User: What is the target, and where is the site for this 65-residue minibinder?

Target sequence: MWKFLAHAESYAIDLMWDIVARFMPLNLPRAFYDDWVRIAGEEADHFNSWAHRLTELGSFYGDLTGHEGLWDAAYETRDNILARLAVVHLVHEARGLDVFPNAVQRFKKASDEVSLTIIHKNYREETTHVGAGVRWFRYVCERDGEDAIGKFHEIVPQYYKGTLKPPFNTEARDKAGMLEEWYLPLSIDNATMKGAETTKAVSVDEAAAAISNMKLESSPS

Starting binder: MYKDKRLREILAKGVTEEVLKEIVEEGLRKAKEYKKKGMLDELWEYIKEQAPAYLEVKEKLREMQ

The two are predicted to dock like this:
């Protein structure tokens, strides 16, 4: 039991240790390192809350498929702070925001108020984690004389094997400061992102059916 | 930037997944404790001491897989 919980909780701490330790020689502002320390603590709280809740429901963590892929992404970006921020802390982190609305609906349908309390807190905090990624990516780009959005478009295809997949959680991404211009040009289907507007033109019944049938998609990382 | 004392202590335990888990578990406990107490500067100094050992164990385990 502790090994599962430690392993599940450790991947966020692994990312925090890695970004701080590998990029310490860059002498970025102290606030950069303070942000990742805060984020690691919040991620640890998230995993502890879920590990406890799963035990209450007679289950255990076994759903960490893809954490190996996320660590591979962190390793492959180990020599480039902009690549690390873009891939791990923006692409992958923001994909995490995209799954929250469906998870909330599942817990609402099950009348699981304890899980709803957990997921609403996690959702708000994960939004700020993407926000930190945006702020520090912009900071490094501005220091280097680079256009942040243009640099993001350049780096993501170099280090991320897939394309970005809709649907995107535009509301949470906007709150984090990751506006559509960051990710829509990198989507496999730009018409589908304008199709979020087209989805709004699709009947309510069709949208509701798509949401109720949506399968949780693990990160291909 | 490796720190001799902490690195030596961890490596004396061996390069194993259990040692990596111990480093991560201690880091998790420190993060929770220091955040609750508002001791972020102390957590930062702790992380700086741990970083070389963490990276060494992590990289060697990856090479062993």
């Amino acid at each position: 039991m502790w090994k599962f919980l430690a392993h599940a909780e450790s991947y966020a701490i692994d990312l925090m240790w890695d970004i701080v330790a590998r990029f310490m020689p860059l002498n970025l502002p102290r606030a950069f390192y303070d942000d990742w320390v805060r984020i690691a603590g919040e991620e640890a709280d998230h995993f502890n809350s879920w590990a406890h809740r799963l035990t209450e429901l007679g289950s255990f963590y076994g759903d960490l498929t893809g954490h190996e892929g996320l660590w591979d992404a962190a390793y492959e970006t180990r020599d480039n702070i902009l690549a690390r921020l873009a891939v791990v802390h923006l692409v992958h982190e923001a994909r995490g925001l995209d799954v929250f609305p469906n998870a909330v609906q599942r817990f609402k349908k099950a009348s699981d108020e304890v899980s709803l309390t957990i997921i609403h807190k996690n959702y708000r905090e994960e939004t700020t984690h993407v926000g930190a990624g945006v702020r520090w990516f912009r900071y490094v780009c501005e220091r280097d004389g680079e256009d942040a959005i243009g640099k993001f478009h350049e780096i993501v295809p170099q280090y991320y094997k897939g394309t970005l997949k809709p649907p995107f959680n535009t509301e949470a991404r906007d709150k984090a400061g990751m506006l559509e211009e960051w990710y829509l040009p990198l989507s496999i289907d730009n018409a589908t992102m304008k199709g979020a507007e087209t989805t709004k033109a699709v009947s309510v019944d069709e949208a509701a059916a798509a949401i109720s049938n949506m399968k949780l998609e693990s990160s291909p990382s | 930037m490796y720190k001799d004392k902490r690195l030596r202590e961890i490596l004396a335990k061996g390069v194993t997944e259990e040692v990596l888990k111990e480093i991560v578990e201690e880091g998790l406990r420190k993060a929770k404790e220091y955040k609750k107490k508002g001791m972020l500067d102390e957590l930062w100094e702790y992380i700086k001491e741990q970083a070389p050992a963490y990276l060494e164990v992590k990289e060697k385990l990856r090479e062993m897989q």

Model: The target is a ferritin-like domain-containing protein. The site lies on its helices, where nonpolar residues such as W17, A21, M24 and V37 mix with charged ones such as D18, R22 and R30. All structures and outcomes here are computed rather than measured.

User: The first trial combines K35F, in binder helix 2, with Q50F, in helix 3. What happens?

Model: The starting binder cannot be placed reliably, so neither old residue has defined contacts. The pair is strongly favored by the calculation and becomes the reference, the best design so far, on which further mutations are made. F35 lies against target D34, V37 and R38, and F50 against target W17. The rings probably supply nonpolar surface to bury, though neither can be credited alone.

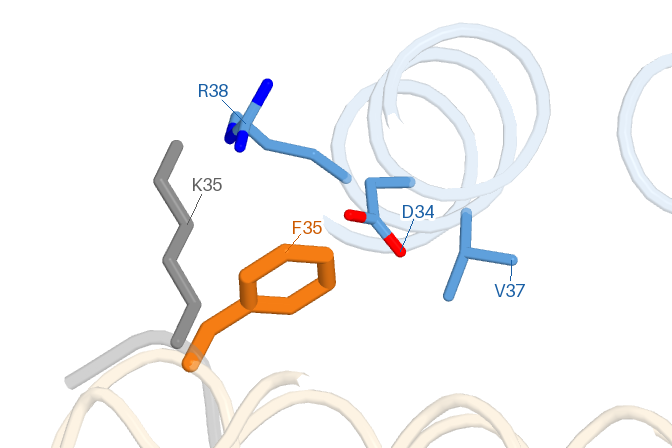
K35F near target D34, V37 and R38, with the old binder laid onto the new pose, the old side chain gray, the new one orange and target residues blue. The close-ups each come from a single predicted structure, whose polar contacts are dashed; the text counts only contacts that most of the models share.

User: What about L55D, in helix 3?

Model: L55 rests on target A21 and R22. The calculation strongly disfavors aspartate, and the binder no longer has a dependable placement. Despite the nearby arginine, a carboxylate may be costly to strip of water here.

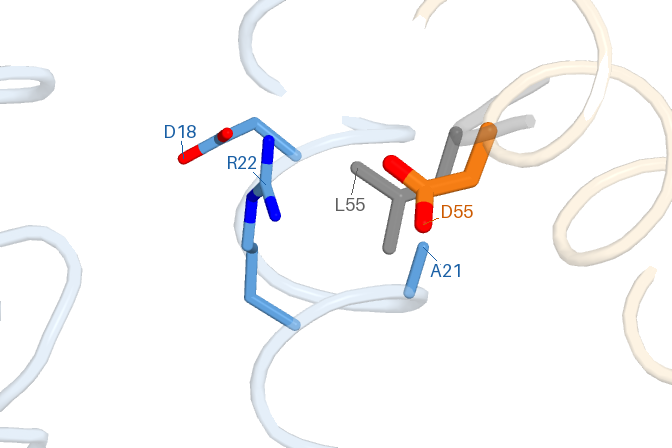
L55D with target D18, A21 and R22.

User: And L28N, in helix 2?

Model: L28 touches target I13. This mutation is strongly favored and joins both phenylalanines in the reference. N28 hydrogen-bonds to target W17, which suggests that a specific polar partner for the tryptophan is worth more than leucine's nonpolar contact.

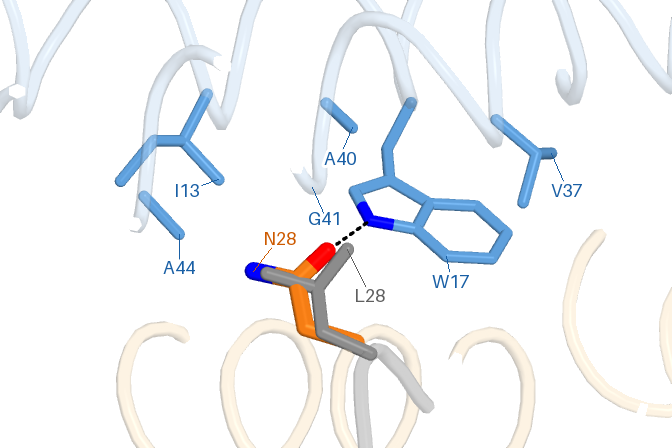
L28N with target I13, W17 and V37.

User: How does K58F fare in helix 3?

Model: K58 forms a salt bridge with target D18, leans on W71 and sits near the like-charged R22. The calculation is indifferent, so the reference stands. F58 keeps only the W71 contact, while binder K21 gains bonds to target S10 and D14. These gains and the relief of repulsion may offset the lost bridge.

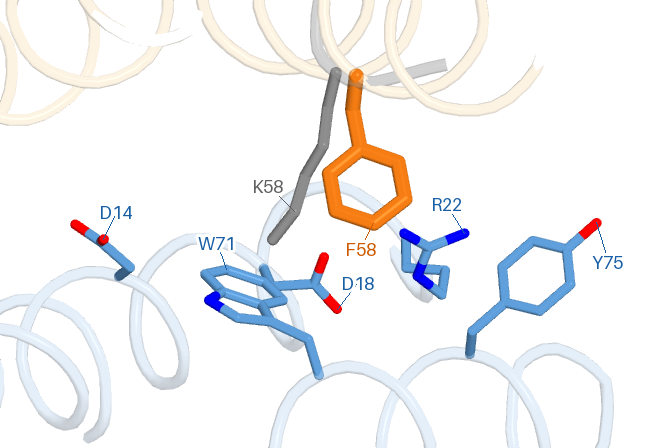
K58F with target D18, R22 and W71.

User: What if K21I in helix 2 comes with K48L in helix 3?

Model: K21 has no lasting target contact, and K48 touches target M24. The pair is neither favored nor disfavored, and is not kept. I21 finds no steady partner, and L48 still meets M24, plausibly doing what lysine's hydrocarbon stem does.

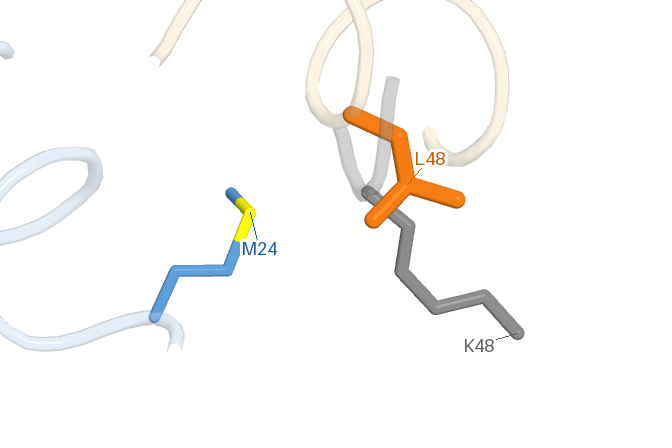
K48L beside target M24.

User: What does W44I do in helix 3?

Model: W44 nestles against target M24, R30 and Y33. The trial comes out about even, leaving tryptophan in place. Isoleucine reaches the same residues, so the large ring seems dispensable.

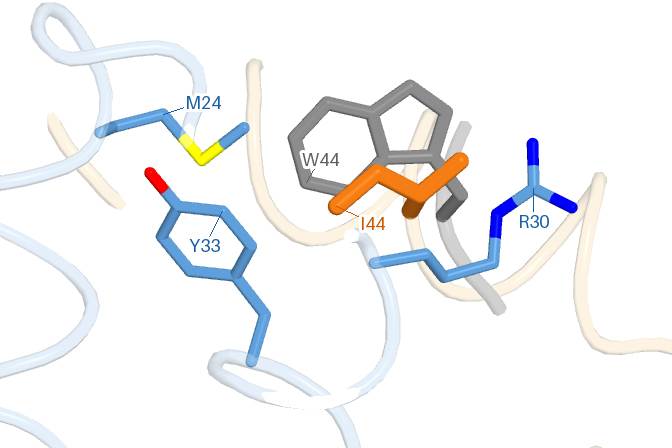
W44I with target M24, R30 and Y33.

User: Back at position 55, what about L55Q?

Model: Leucine covers target A21 and R22. Glutamine is disfavored by the calculation. It retains A21 but lets go of R22, and binder A31 and K48 lose their contacts with target W17 and M24, respectively. Thinner packing may be the cost.

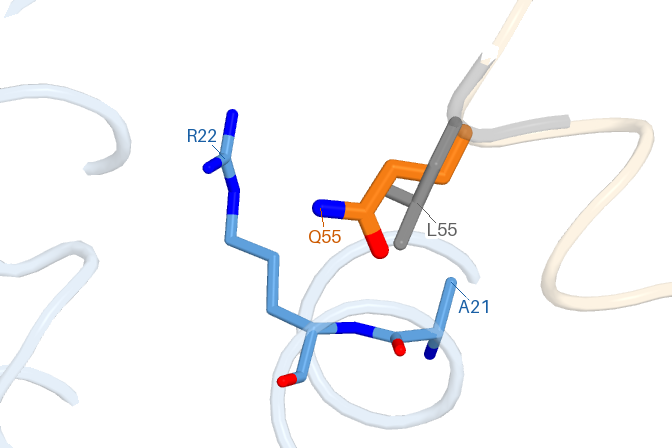
L55Q with target A21 and R22.

User: And A51I, in the same helix?

Model: A51 sits against target A21 and M24. The calculation disfavors this mutation by a wide margin. I51 meets target W17, V20 and A21, while binder K48 loses target M24 and binder L55 loses target R22. The branched side chain probably needs more room than this close approach allows.

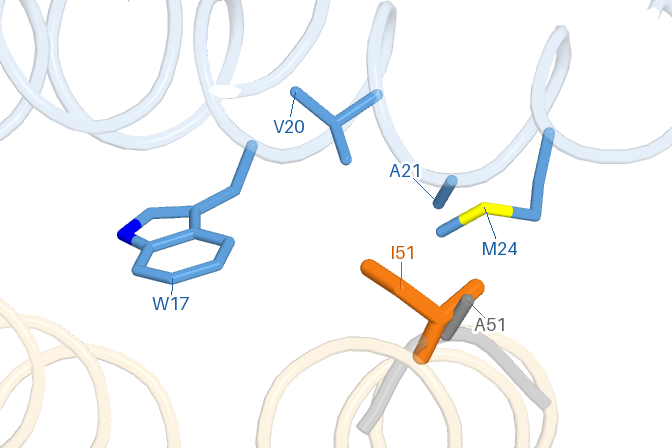
A51I with target W17, V20, A21 and M24.

User: How do I47F and F50Y do together, also in helix 3?

Model: I47 contacts target M24 and V37, and F50 contacts target W17. Together the mutations are strongly disfavored. F47 keeps V37 but trades M24 for W17, which Y50 also touches, and binder A31, F35 and K48 lose contacts. Added bulk may rearrange the interface, but the trial cannot assign that to either mutation.

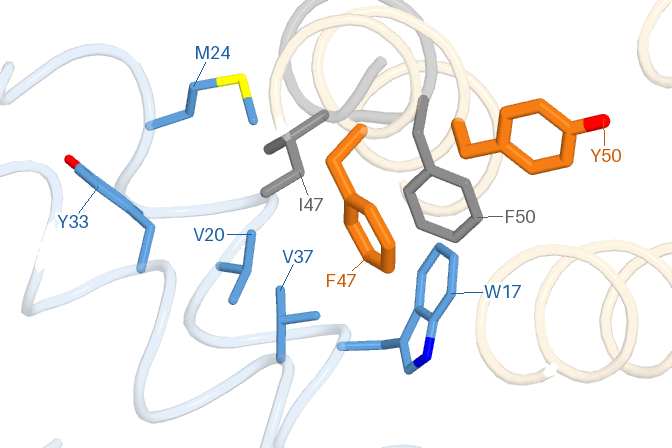
I47F and F50Y with target W17, M24 and V37.

User: What happens with V24F, in helix 2?

Model: V24 only grazes target I13, D14 and W17. Phenylalanine is heavily disfavored by the calculation. It settles against I13, but binder Y54 loses its hydrogen bond to the target D14 backbone and its packing with D18 and A21. Accommodating the ring appears to disturb the neighboring helix's fit.

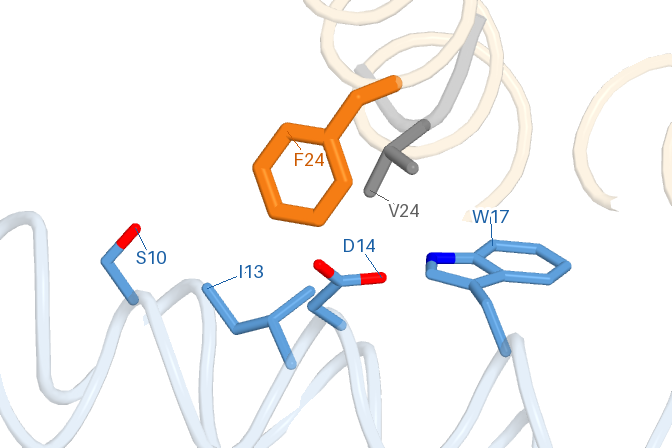
V24F with target I13, D14 and W17.

User: What does reversing a charge with K58E do?

Model: K58 touches target W71, attracted by D18 and repelled by R22. The calculation shows no real preference, and lysine stays. E58 bridges to R22 but lies near D18, so either charge seems to get both an attraction and a repulsion.

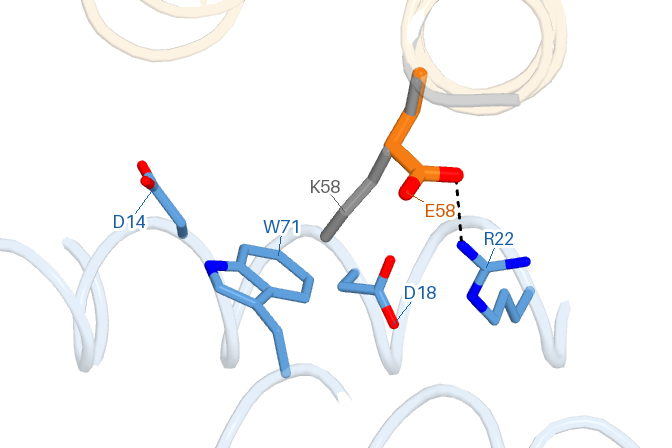
K58E with target D18, R22 and W71.

User: And W44D combined with L55E?

Model: W44 lies on target M24, R30 and Y33, and L55 on target A21 and R22. The combination is strongly disfavored, and no reliable binding arrangement emerges. Replacing two packed hydrophobic groups with carboxylates likely costs more than nearby arginines can repay, though each mutation's share is unknown.

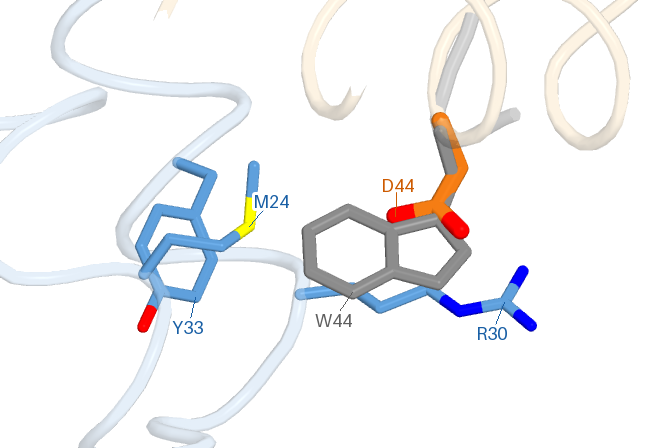
W44D near target M24, R30 and Y33, with the variant laid onto the earlier design's pose.

User: What about K21E with Y54F?

Model: K21 lacks a steady partner. Y54, in helix 3, hydrogen-bonds to the target D14 backbone and touches W17, D18 and A21. The outcome is essentially neutral, and neither mutation is kept. E21 remains unengaged, while F54 rests on target D14, W17 and D18, suggesting that the hydroxyl is not essential.

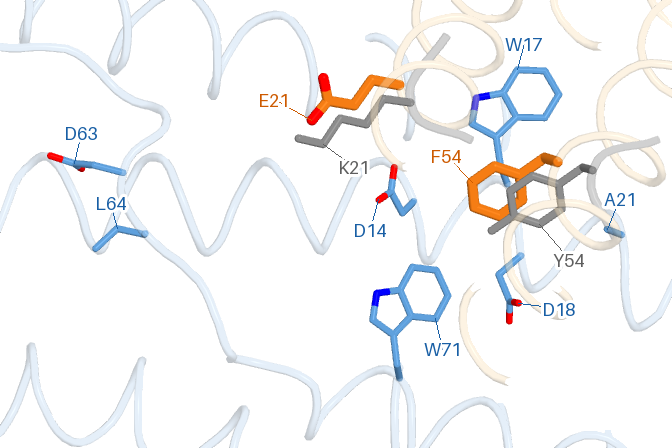
Y54F and K21E with target D14, W17, D18 and A21.

User: How about A31L in helix 2 with R62M in helix 3?

Model: A31 touches target W17, and R62 touches target Y75. The calculation strongly disfavors the pair. M62 keeps Y75, but L31 meets target V37 instead of W17, and binder F35 loses target D34 and V37. Leucine may crowd out F35, although its effect is not isolated.

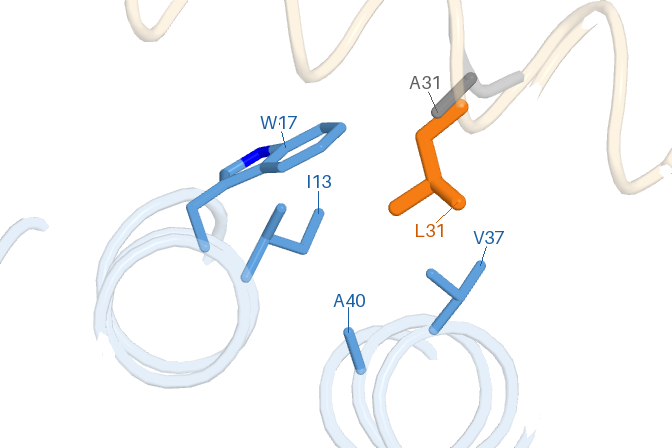
A31L near target W17 and V37, with the old binder laid onto the new pose.

User: What does E59N do in helix 3?

Model: E59 makes a salt bridge with target R22. Asparagine comes out level with the reference and is not adopted. It hydrogen-bonds to R22, apparently an adequate substitute for the charge pair.

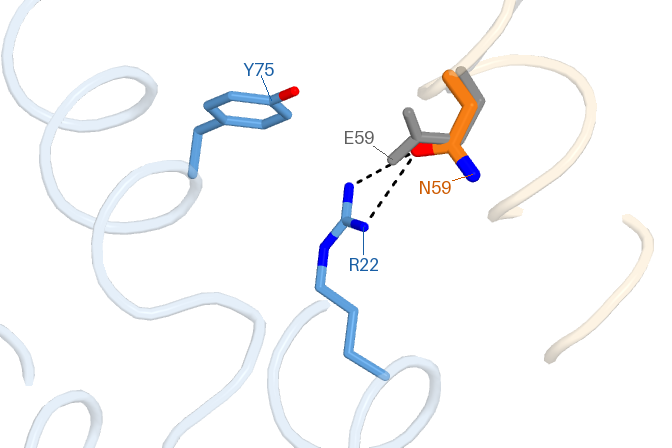
E59N with target R22 and Y75.

User: And L55N?

Model: Leucine's partners are again target A21 and R22. The calculation rates the two designs about equally, so L55 remains. N55 touches A21 and hydrogen-bonds to its backbone. That bond, absent with glutamine, may compensate for lost packing without bringing in aspartate's charge.

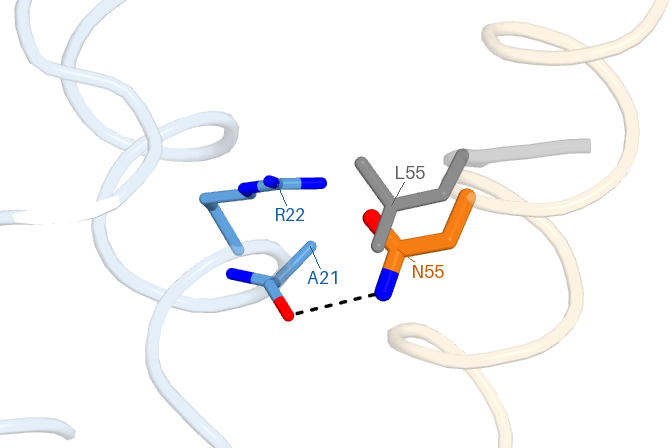
L55N with target A21 and R22.

User: How does K58M compare?

Model: K58 pairs with target D18, near R22 and against W71. Methionine makes little difference to the calculation and is not carried forward. It keeps W71, while binder Y54 switches its hydrogen bond to target D18 and binder R62 bridges to target D72. Position 58 appears to need no particular charge.

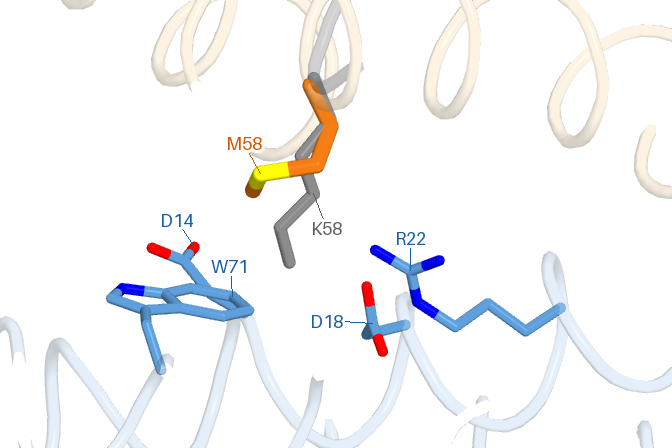
K58M with target D18, R22 and W71.

User: What about E59D?

Model: E59 pairs with target R22. Aspartate is favored by the calculation and enters the reference. D59 keeps that salt bridge. Binder Y54 leaves target D14 and W17 to hydrogen-bond with D18, binder K58 loses its bridge to D18, and binder R62 gains one to target D72. The shorter side chain may hold R22 with less loss of flexibility, but similar shifts accompany the neutral K58M, so the contacts do not settle the reason.

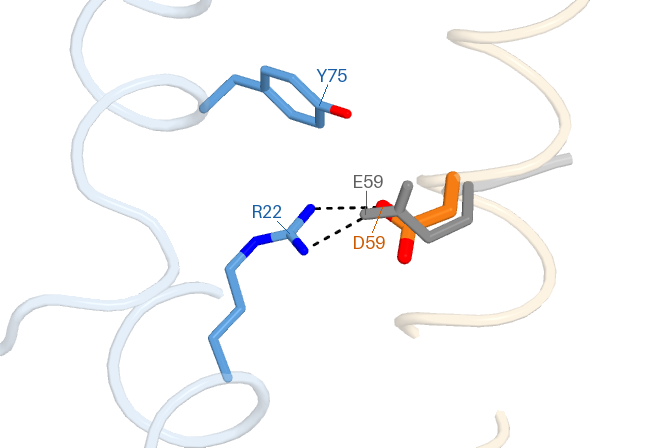
E59D with target R22 and Y75.

User: Which design is best overall?

Model: The one carrying L28N, K35F, Q50F and E59D. It is strongly favored over the start and has a confidently predicted interface.

Its sequence: MYKDKRLREILAKGVTEEVLKEIVEEGNRKAKEYFKKGMLDELWEYIKEFAPAYLEVKDKLREMQ

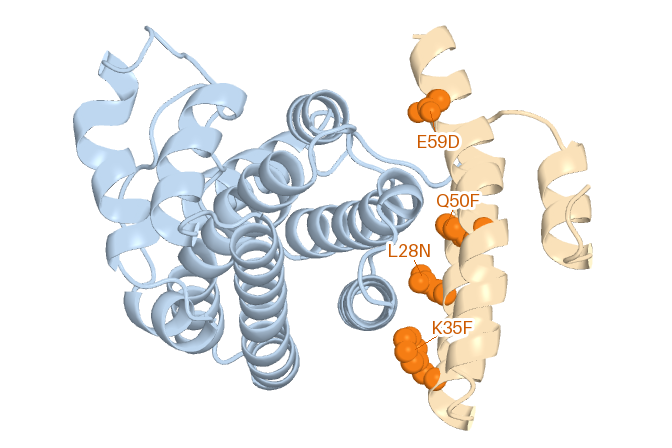
The final complex, with the target pale blue, the binder pale orange and side chains that differ from the start as orange spheres.

User: What does this target want from a binder?

Model: The predictions favor a closely fitted nonpolar face with a few well-placed polar groups. Binder F35 covers target D34, V37 and R38 and binder F50 meets target W17, the two being supported as a pair. Asparagine at binder position 28 gives W17 a hydrogen-bond partner. Along helix 3, W44, I47, A51, Y54 and L55 cover the surface around target A21 and M24. Binder D41, D59 and R62 form salt bridges with target R30, R22 and D72, respectively, with aspartate preferred at 59.

The calculation tolerates varied side chains at binder positions 21 and 58, as well as isoleucine at 44, leucine at 48, phenylalanine at 54 and asparagine at 55. It favors keeping V24 and A51 small and avoiding aspartate or glutamine at 55. On the weaker evidence of paired mutations, it also favors avoiding extra bulk at 31 and 47, and acidic replacements for W44 and L55 together.